Designing a minibinder for a Hyphomicrobiales transcriptional repressor

The target is a transcriptional repressor from Hyphomicrobiales, or possibly one domain of it: MSRQKTAAAPFLPHEHNHGLCIERALSRARAVCEERGVRFTELRERVFREIASSHKPLGAYDIIDRLAVDSKRLAPISVYRIIEVLEAAGLVHRLESKNAYFACHSDHDHAAASIVLICEACGRVAETDAPGARDAIACVTQNSNFQVADAVLEIKGRCGDCVEGVAAP

The binder starts as: SLSSRLGKAQAEVLEENPGVTKEDYEDMLEFMKKQIRLYKKNPKAFRAEMKKKGFDADVIMKETREFIEYVQEKLAQ

Here is the predicted structure of the unmutated complex.
Amino acid sequence: MSRQKTAAAPFLPHEHNHGLCIERALSRARAVCEERGVRFTELRERVFREIASSHKPLGAYDIIDRLAVDSKRLAPISVYRIIEVLEAAGLVHRLESKNAYFACHSDHDHAAASIVLICEACGRVAETDAPGARDAIACVTQNSNFQVADAVLEIKGRCGDCVEGVAAP
Amino acid sequence: SLSSRLGKAQAEVLEENPGVTKEDYEDMLEFMKKQIRLYKKNPKAFRAEMKKKGFDADVIMKETREFIEYVQEKLAQ
Repeated sequence: MSRQKTAAAPFLPHEHNHGLCIERALSRARAVCEERGVRFTELRERVFREIASSHKPLGAYDIIDRLAVDSKRLAPISVYRIIEVLEAAGLVHRLESKNAYFACHSDHDHAAASIVLICEACGRVAETDAPGARDAIACVTQNSNFQVADAVLEIKGRCGDCVEGVAAP
Repeated sequence: SLSSRLGKAQAEVLEENPGVTKEDYEDMLEFMKKQIRLYKKNPKAFRAEMKKKGFDADVIMKETREFIEYVQEKLAQ
């Protein structure tokens, strides 16, 4: 009965997921690129927007297909390069378990650990901050003469809608 | 040849995408040269890396050689 003390659920109702989060993610992406000296060209922004607009992780060819709606299909090598640039800038992450990409929606402190929740029933992905995980990683590495560059935790389970069986299964 | 026409078609797609700049072409060229070097150094590792990233290594290498010639031509104008 202590559920009220948990942070806000990252799996909000699906109609609430995308609009403001996408624009906030884009503004953050531009700021990160400016800070790191990475060119956030119009083409790179379009790729990032497609990834960020999906609540499910996208494979490389899913991204190519989505981009082709408004323009001619990009070559796989071109999309590969853009994903590499976005990933190196920390704007997108690859899910090892799904071989697919999702956009980072973290507010700031991008050196912090990220937790990714994966619903195995519907395929939705949510990124959440976990101060406890960040503290645990810091504690473990504190005296190990090791500089953490990145840490990602992939947690598989079921989102609230799928646990209740509300949506189409 | 059919291979030349495929490489040209992909370069045309880049030109018809809004906002593709000379810097994008330069970055793409450098990246493609890197991929060729990685492939020559260890083709098996290259295939494994492409599969891990969700790409077909054979498609990548076929397109890369043809596209490099086209991009170099565009950068020389």

All structures and changes in binding described here are computed predictions, and none has been checked by experiment.

What happens when the binder's loop takes Gly54Lys and Phe55Tyr together? The pair is predicted to diminish binding. Phe55 rests against the target's Ala60, Pro76 and Tyr80, whereas tyrosine keeps only Tyr80, adding a hydrogen bond to it. Lys54 merely grazes target Asn99, and binder Lys53 loses its bonds to target Glu87 and Tyr101. Neither swap can be blamed alone.

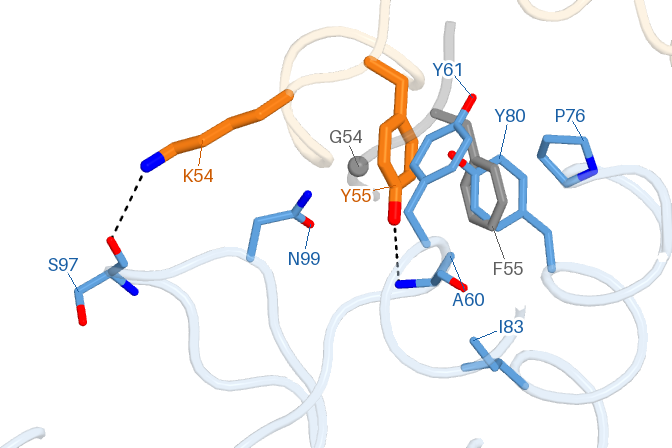
Gly54Lys and Phe55Tyr near target Ala60, Pro76, Tyr80 and Asn99, with old side chains gray, new ones orange and target residues blue. The close-ups each come from a single predicted structure, whose polar contacts are dashed; the text follows the consensus of the predictions, so the two can differ.

How does Phe31Leu fare in the binder's second helix? It is predicted to be severely damaging. Phe31 lies against the target's Ile77, Tyr80, Arg81 and Glu84, and with leucine no reliable bound arrangement emerges. Leucine is also hydrophobic, so the site probably needs the ring's broad, flat surface.

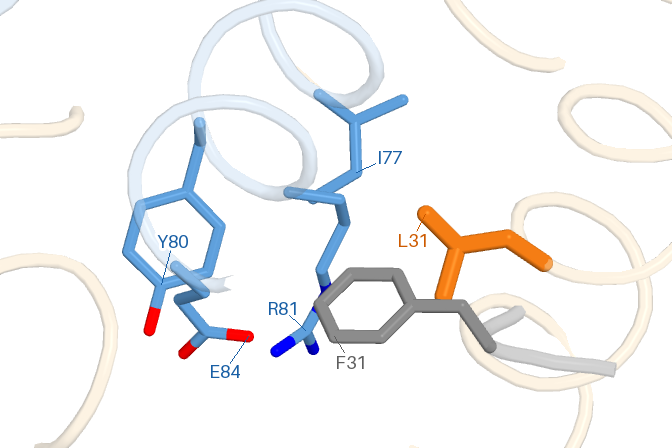
Phe31Leu with target Ile77, Tyr80, Arg81 and Glu84.

What does Ile60Trp do in the binder's fourth helix? The swap is predicted to diminish binding. Isoleucine fits against target Pro76 and Ile77, while tryptophan trades Pro76 for Tyr80. Binder Met50 loses Tyr80, and Lys53 loses target Glu87 and Tyr101, suggesting that the bulky ring displaces its neighbors.

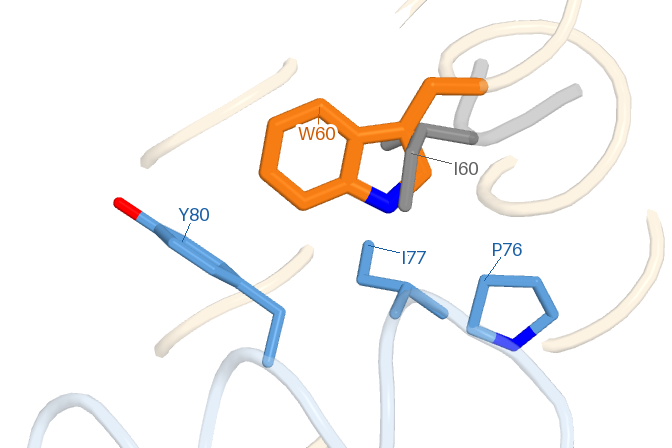
Ile60Trp with target Pro76, Ile77 and Tyr80.

What is the effect of Phe55Ile alone in the binder's loop? The prediction is that it is damaging. Isoleucine keeps target Tyr80 but gives up Ala60 and Pro76, and binder Ile60 also leaves Pro76. A new contact between binder Asp24 and target Leu43 apparently cannot make up for the looser fit.

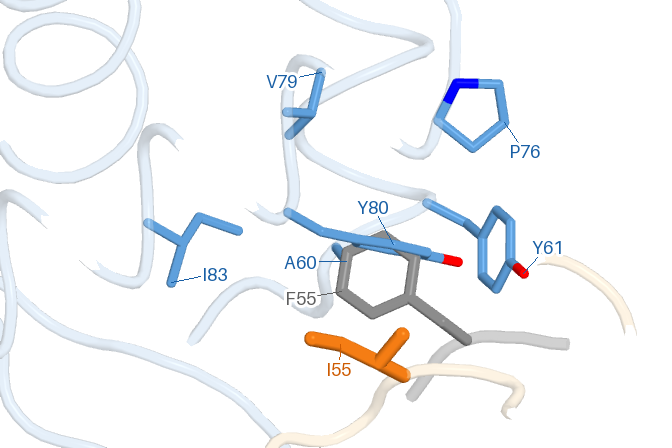
Phe55Ile with target Ala60, Pro76 and Tyr80.

How does the binder respond to Asn17Glu with Lys53Met? The combination is predicted to be tolerated. In the loop, Asn17 hardly reaches the target, but glutamate settles against its Ser71 and Arg73 and hydrogen-bonds to the Arg73 backbone. In the third helix, methionine lies against target Tyr80 and Tyr101 but forfeits lysine's salt bridges to Glu84 and Glu87. Gains and losses may cancel.

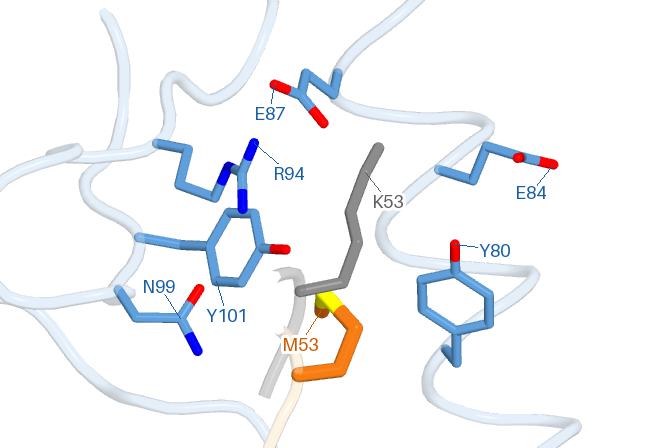
Lys53Met with target Tyr80, Glu84, Glu87 and Tyr101.

What about Phe55Val in the binder? Predicted binding stays about level, though the binder shifts on the target. Valine meets target Tyr61 in place of Ala60, Pro76 and Tyr80. Binder Phe31 and Met50 lose Tyr80, while Leu14 and Glu16 gain backbone hydrogen bonds to target Lys72. The repositioning may compensate for the missing ring. The starting design remains the parent sequence, the best so far and the base for the next swap.

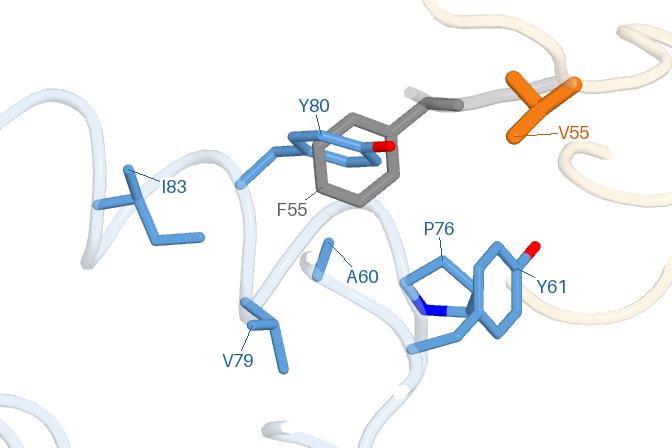
Phe55Val with target Ala60, Tyr61, Pro76 and Tyr80.

What follows from Thr21Asp, in the loop before the binder's second helix? This swap is predicted to boost binding. Threonine has no lasting contact with the target, whereas aspartate forms a salt bridge with its Arg39. That charge pairing seems to outweigh binder Asp24 losing hold of target Thr41. Asp21 joins the parent sequence.

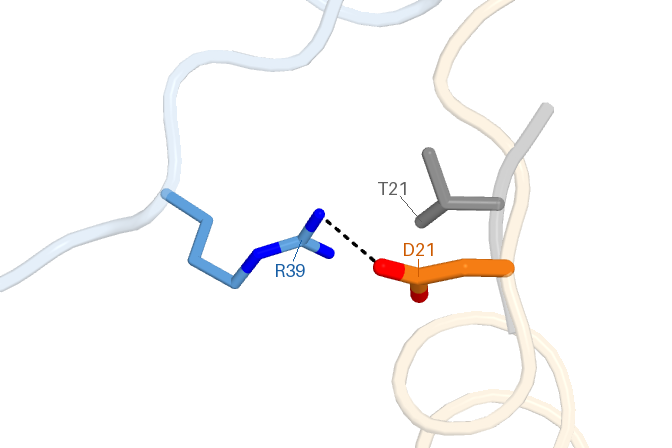
Thr21Asp with target Arg39.

How do Asn17Asp and Phe31Asn fare together in the binder? They are predicted to be damaging. In the new parent sequence Asn17 hydrogen-bonds to target Arg46, but aspartate finds no stable partner. Small, polar Asn31 keeps only Arg81 of the ring's target neighbors. The binder shifts and Asp21 parts from target Arg39. Losing the ring is a plausible cause, although the swaps are not separated.

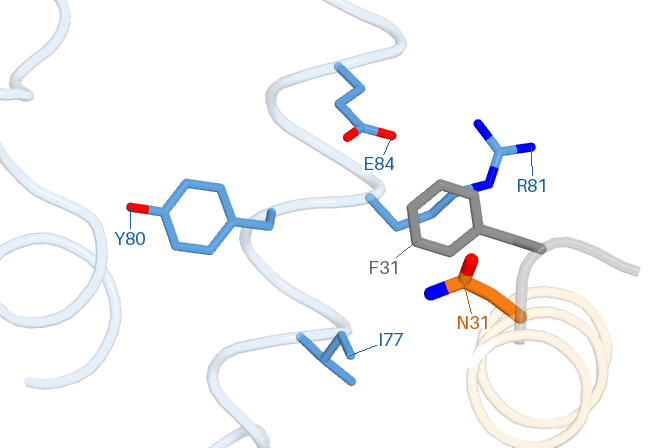
Phe31Asn with target Ile77, Tyr80, Arg81 and Glu84.

What do the binder swaps Met28Phe and Val59Lys bring? Together they are predicted to be tolerated, and the parent sequence stands. In the second helix, Phe28 keeps methionine's contacts with target Ser78 and Arg81 and extends to the hydrophobic Leu43 and Ile82. In the fourth, Lys59 lacks even valine's faint touch on target Tyr61 and Pro76, and binder Asp56 and Glu63 lose those residues too. These losses may offset the fuller packing.

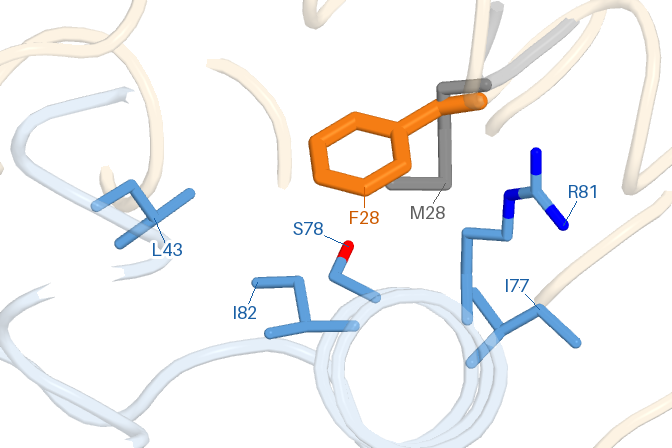
Met28Phe with target Leu43, Ser78, Arg81 and Ile82.

What happens with Asp27Trp and Lys53Ser in the binder? Predicted binding falls sharply, and the complex cannot be modelled with confidence. In the parent sequence, Asp27 forms salt bridges with target Arg44 and Arg81, and Lys53 forms one with Glu87. Neither replacement is charged, so both pairings are impossible, but each swap's share of the damage is unknown.

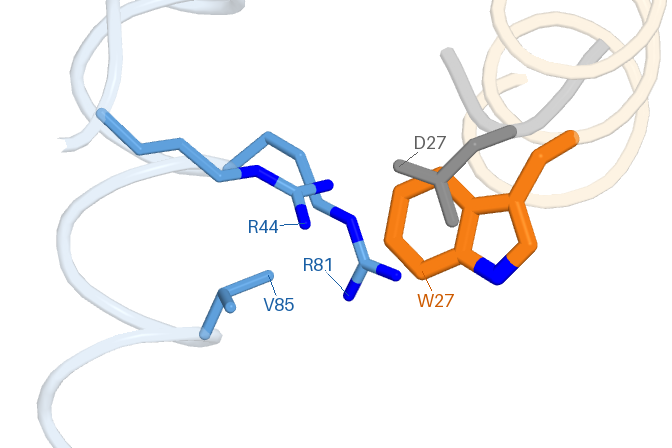
Asp27Trp, with the variant laid onto the earlier design's pose, near target Arg44 and Arg81.

What comes of pairing Phe55Ile with Glu63Lys in the binder? The pair is predicted to diminish binding greatly. Isoleucine again holds only target Tyr80, losing Ala60, Tyr61 and Pro76, and binder Lys51 and Lys53 lose their backbone bonds to target Asn99 and Tyr101. Lys63 touches target Pro76 just as glutamate does, so its own contacts do not explain the larger drop.

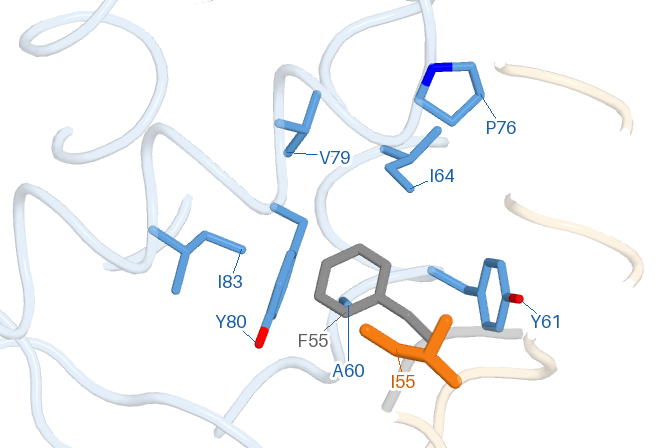
Phe55Ile with target Ala60, Tyr61, Pro76 and Tyr80.

How does Thr64Met do in the binder's fourth helix? It is predicted to be damaging. Threonine just brushes target Ile77, and the longer methionine makes no lasting contact. Binder Asp21 also loses target Arg39 while Asp24 regains Thr41, so the cost may be indirect.

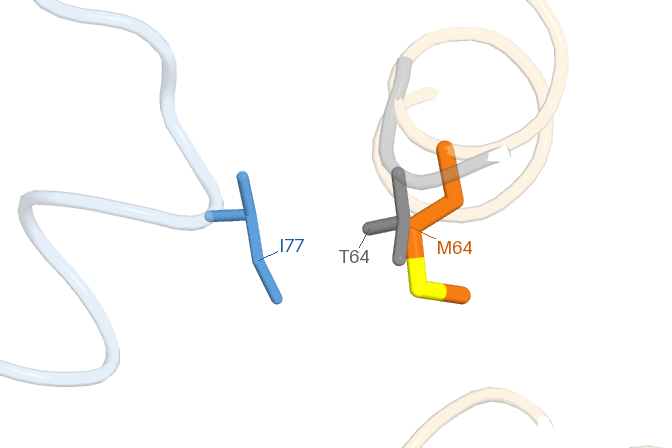
Thr64Met with target Ile77.

What does Gln35Met change in the binder's second helix? Binding is predicted to diminish. Glutamine only skims target Ile77 and Tyr80, while methionine sits firmly against both. The contacts leave this result unexplained, a reminder that extra hydrophobic contact need not improve a design.

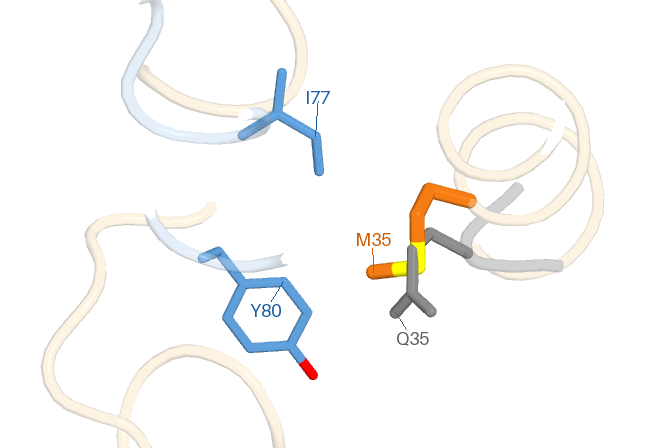
Gln35Met with target Ile77 and Tyr80.

How does the binder fare with Lys53Met on its own? This trial is predicted to be damaging. Methionine keeps target Tyr80 but loses the salt bridge to Glu87 and the backbone hydrogen bond to Tyr101. Lysine probably suits this spot because it offers both a hydrocarbon stem and a charged tip. Asn17Glu may have masked the loss earlier, though that trial had a different parent sequence.

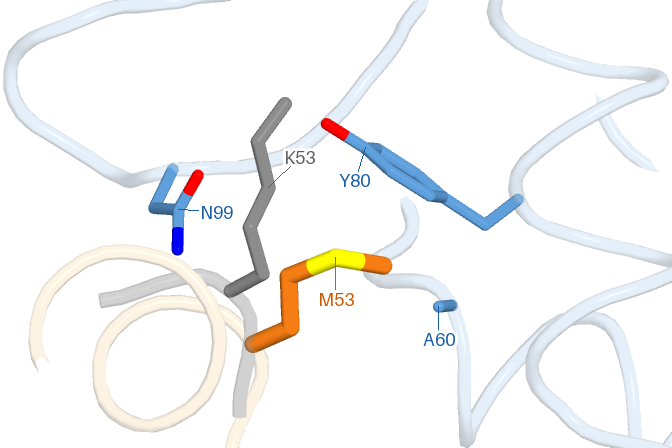
Lys53Met, with the old binder laid onto the new pose, near target Ala60, Tyr80 and Asn99.

What is the result of Phe31His in the binder? The swap is predicted to diminish binding. Histidine retains target Ile77, Tyr80 and Arg81 but not Glu84, and binder Lys53 loses its salt bridge to target Glu87. A smaller, more polar ring seems to replace phenylalanine only in part.

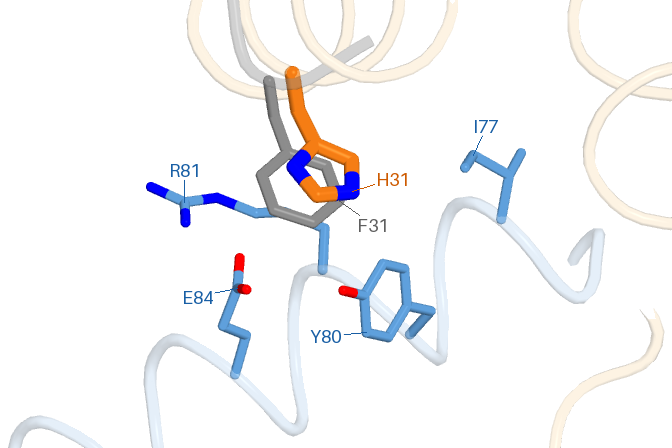
Phe31His with target Ile77, Tyr80, Arg81 and Glu84.

What do Glu23Met and Phe31Ala do to the binder? A large loss of binding is predicted. Met23, in the second helix, still touches target Arg39 but cannot form glutamate's salt bridge, and binder Asp21 loses its bridge there too. Ala31 holds none of the ring's contacts. Both the lost charge and the emptied space probably contribute.

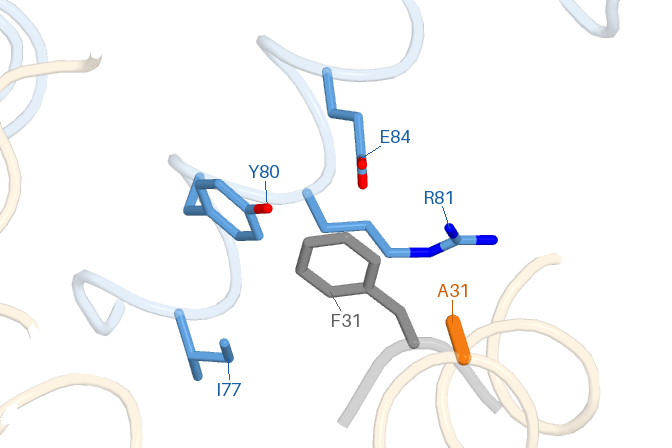
Phe31Ala with target Ile77, Tyr80, Arg81 and Glu84.

How does the binder respond to Pro18Arg with Met28Phe? The combination is predicted to be advantageous. Phe28 again adds target Leu43 and Ile82 to Ser78 and Arg81. In the loop, Pro18 leans on target Glu42, whereas Arg18 makes a backbone hydrogen bond with Asp70, perhaps helped by the amide hydrogen that proline lacks. Binder Glu16 and Asn17 gain contacts along target Ser71 to Arg73, although Asp21 loses Arg39. The credit belongs to the pair, and both swaps enter the parent sequence.

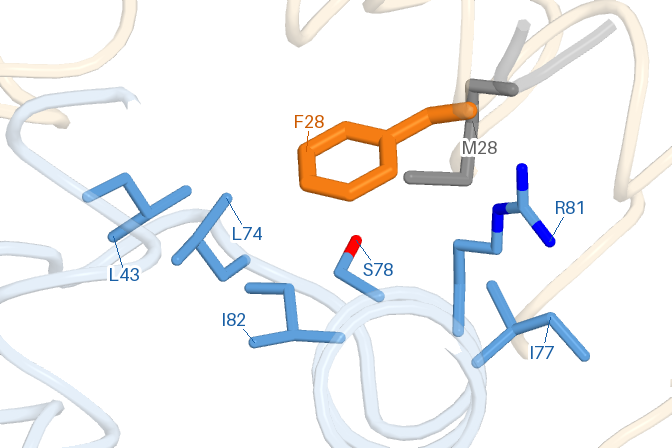
Met28Phe with target Leu43, Ser78, Arg81 and Ile82.

What about Lys51His in the binder's third helix? It is predicted to be tolerated, with no clear gain, and is not kept. Lys51 bonds to target Asn99 through the backbone, while histidine scarcely meets it. Binder Phe55 exchanges target Tyr61 for Val79. The side chain at position 51 seems to matter little in this comparison.

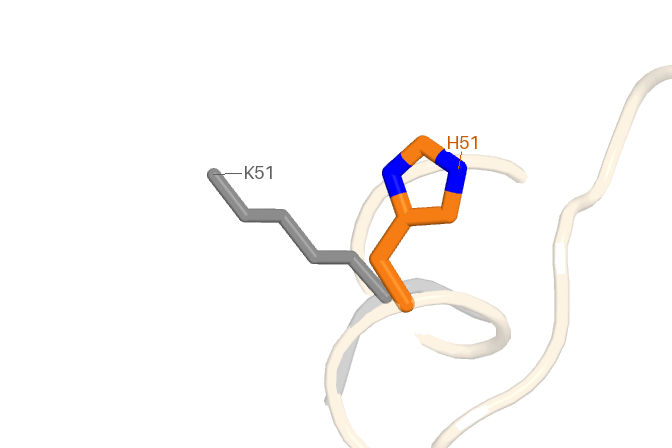
Lys51His, with no target residue close enough to be drawn.

The best design carries Pro18Arg, Thr21Asp and Met28Phe, and is predicted to bind far better than the start, with a confidently modelled interface: SLSSRLGKAQAEVLEENRGVDKEDYEDFLEFMKKQIRLYKKNPKAFRAEMKKKGFDADVIMKETREFIEYVQEKLAQ

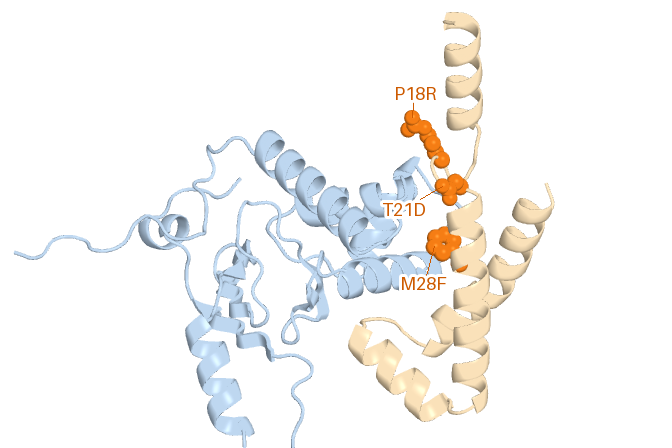
The whole final complex, with the target pale blue, the binder pale orange and side chains that differ from the start as orange spheres.

The predictions favor a binder that covers the target's helix from Pro76 to Glu84 with closely fitting hydrophobic side chains. Binder position 31 prefers phenylalanine, since every variant replacing it fares worse. Phe55 and Ile60 cover target Pro76, although valine at 55 is tolerated with a shifted pose. Phe28 reaches target Leu43 and Ile82, but brings a predicted gain only alongside Arg18, whose loop runs along target Asp70 to Leu74.

Around this core, the predictions favor complementary charges: binder Asp27 against target Arg44 and Arg81, binder Lys53 against target Glu87, and acidic residues at binder positions 21 and 23 near target Arg39, though their salt bridges are absent from the final model. They argue against stripping those charges, shrinking Phe31, or placing isoleucine at binder position 55, tryptophan at 60, or methionine at 35 or 64.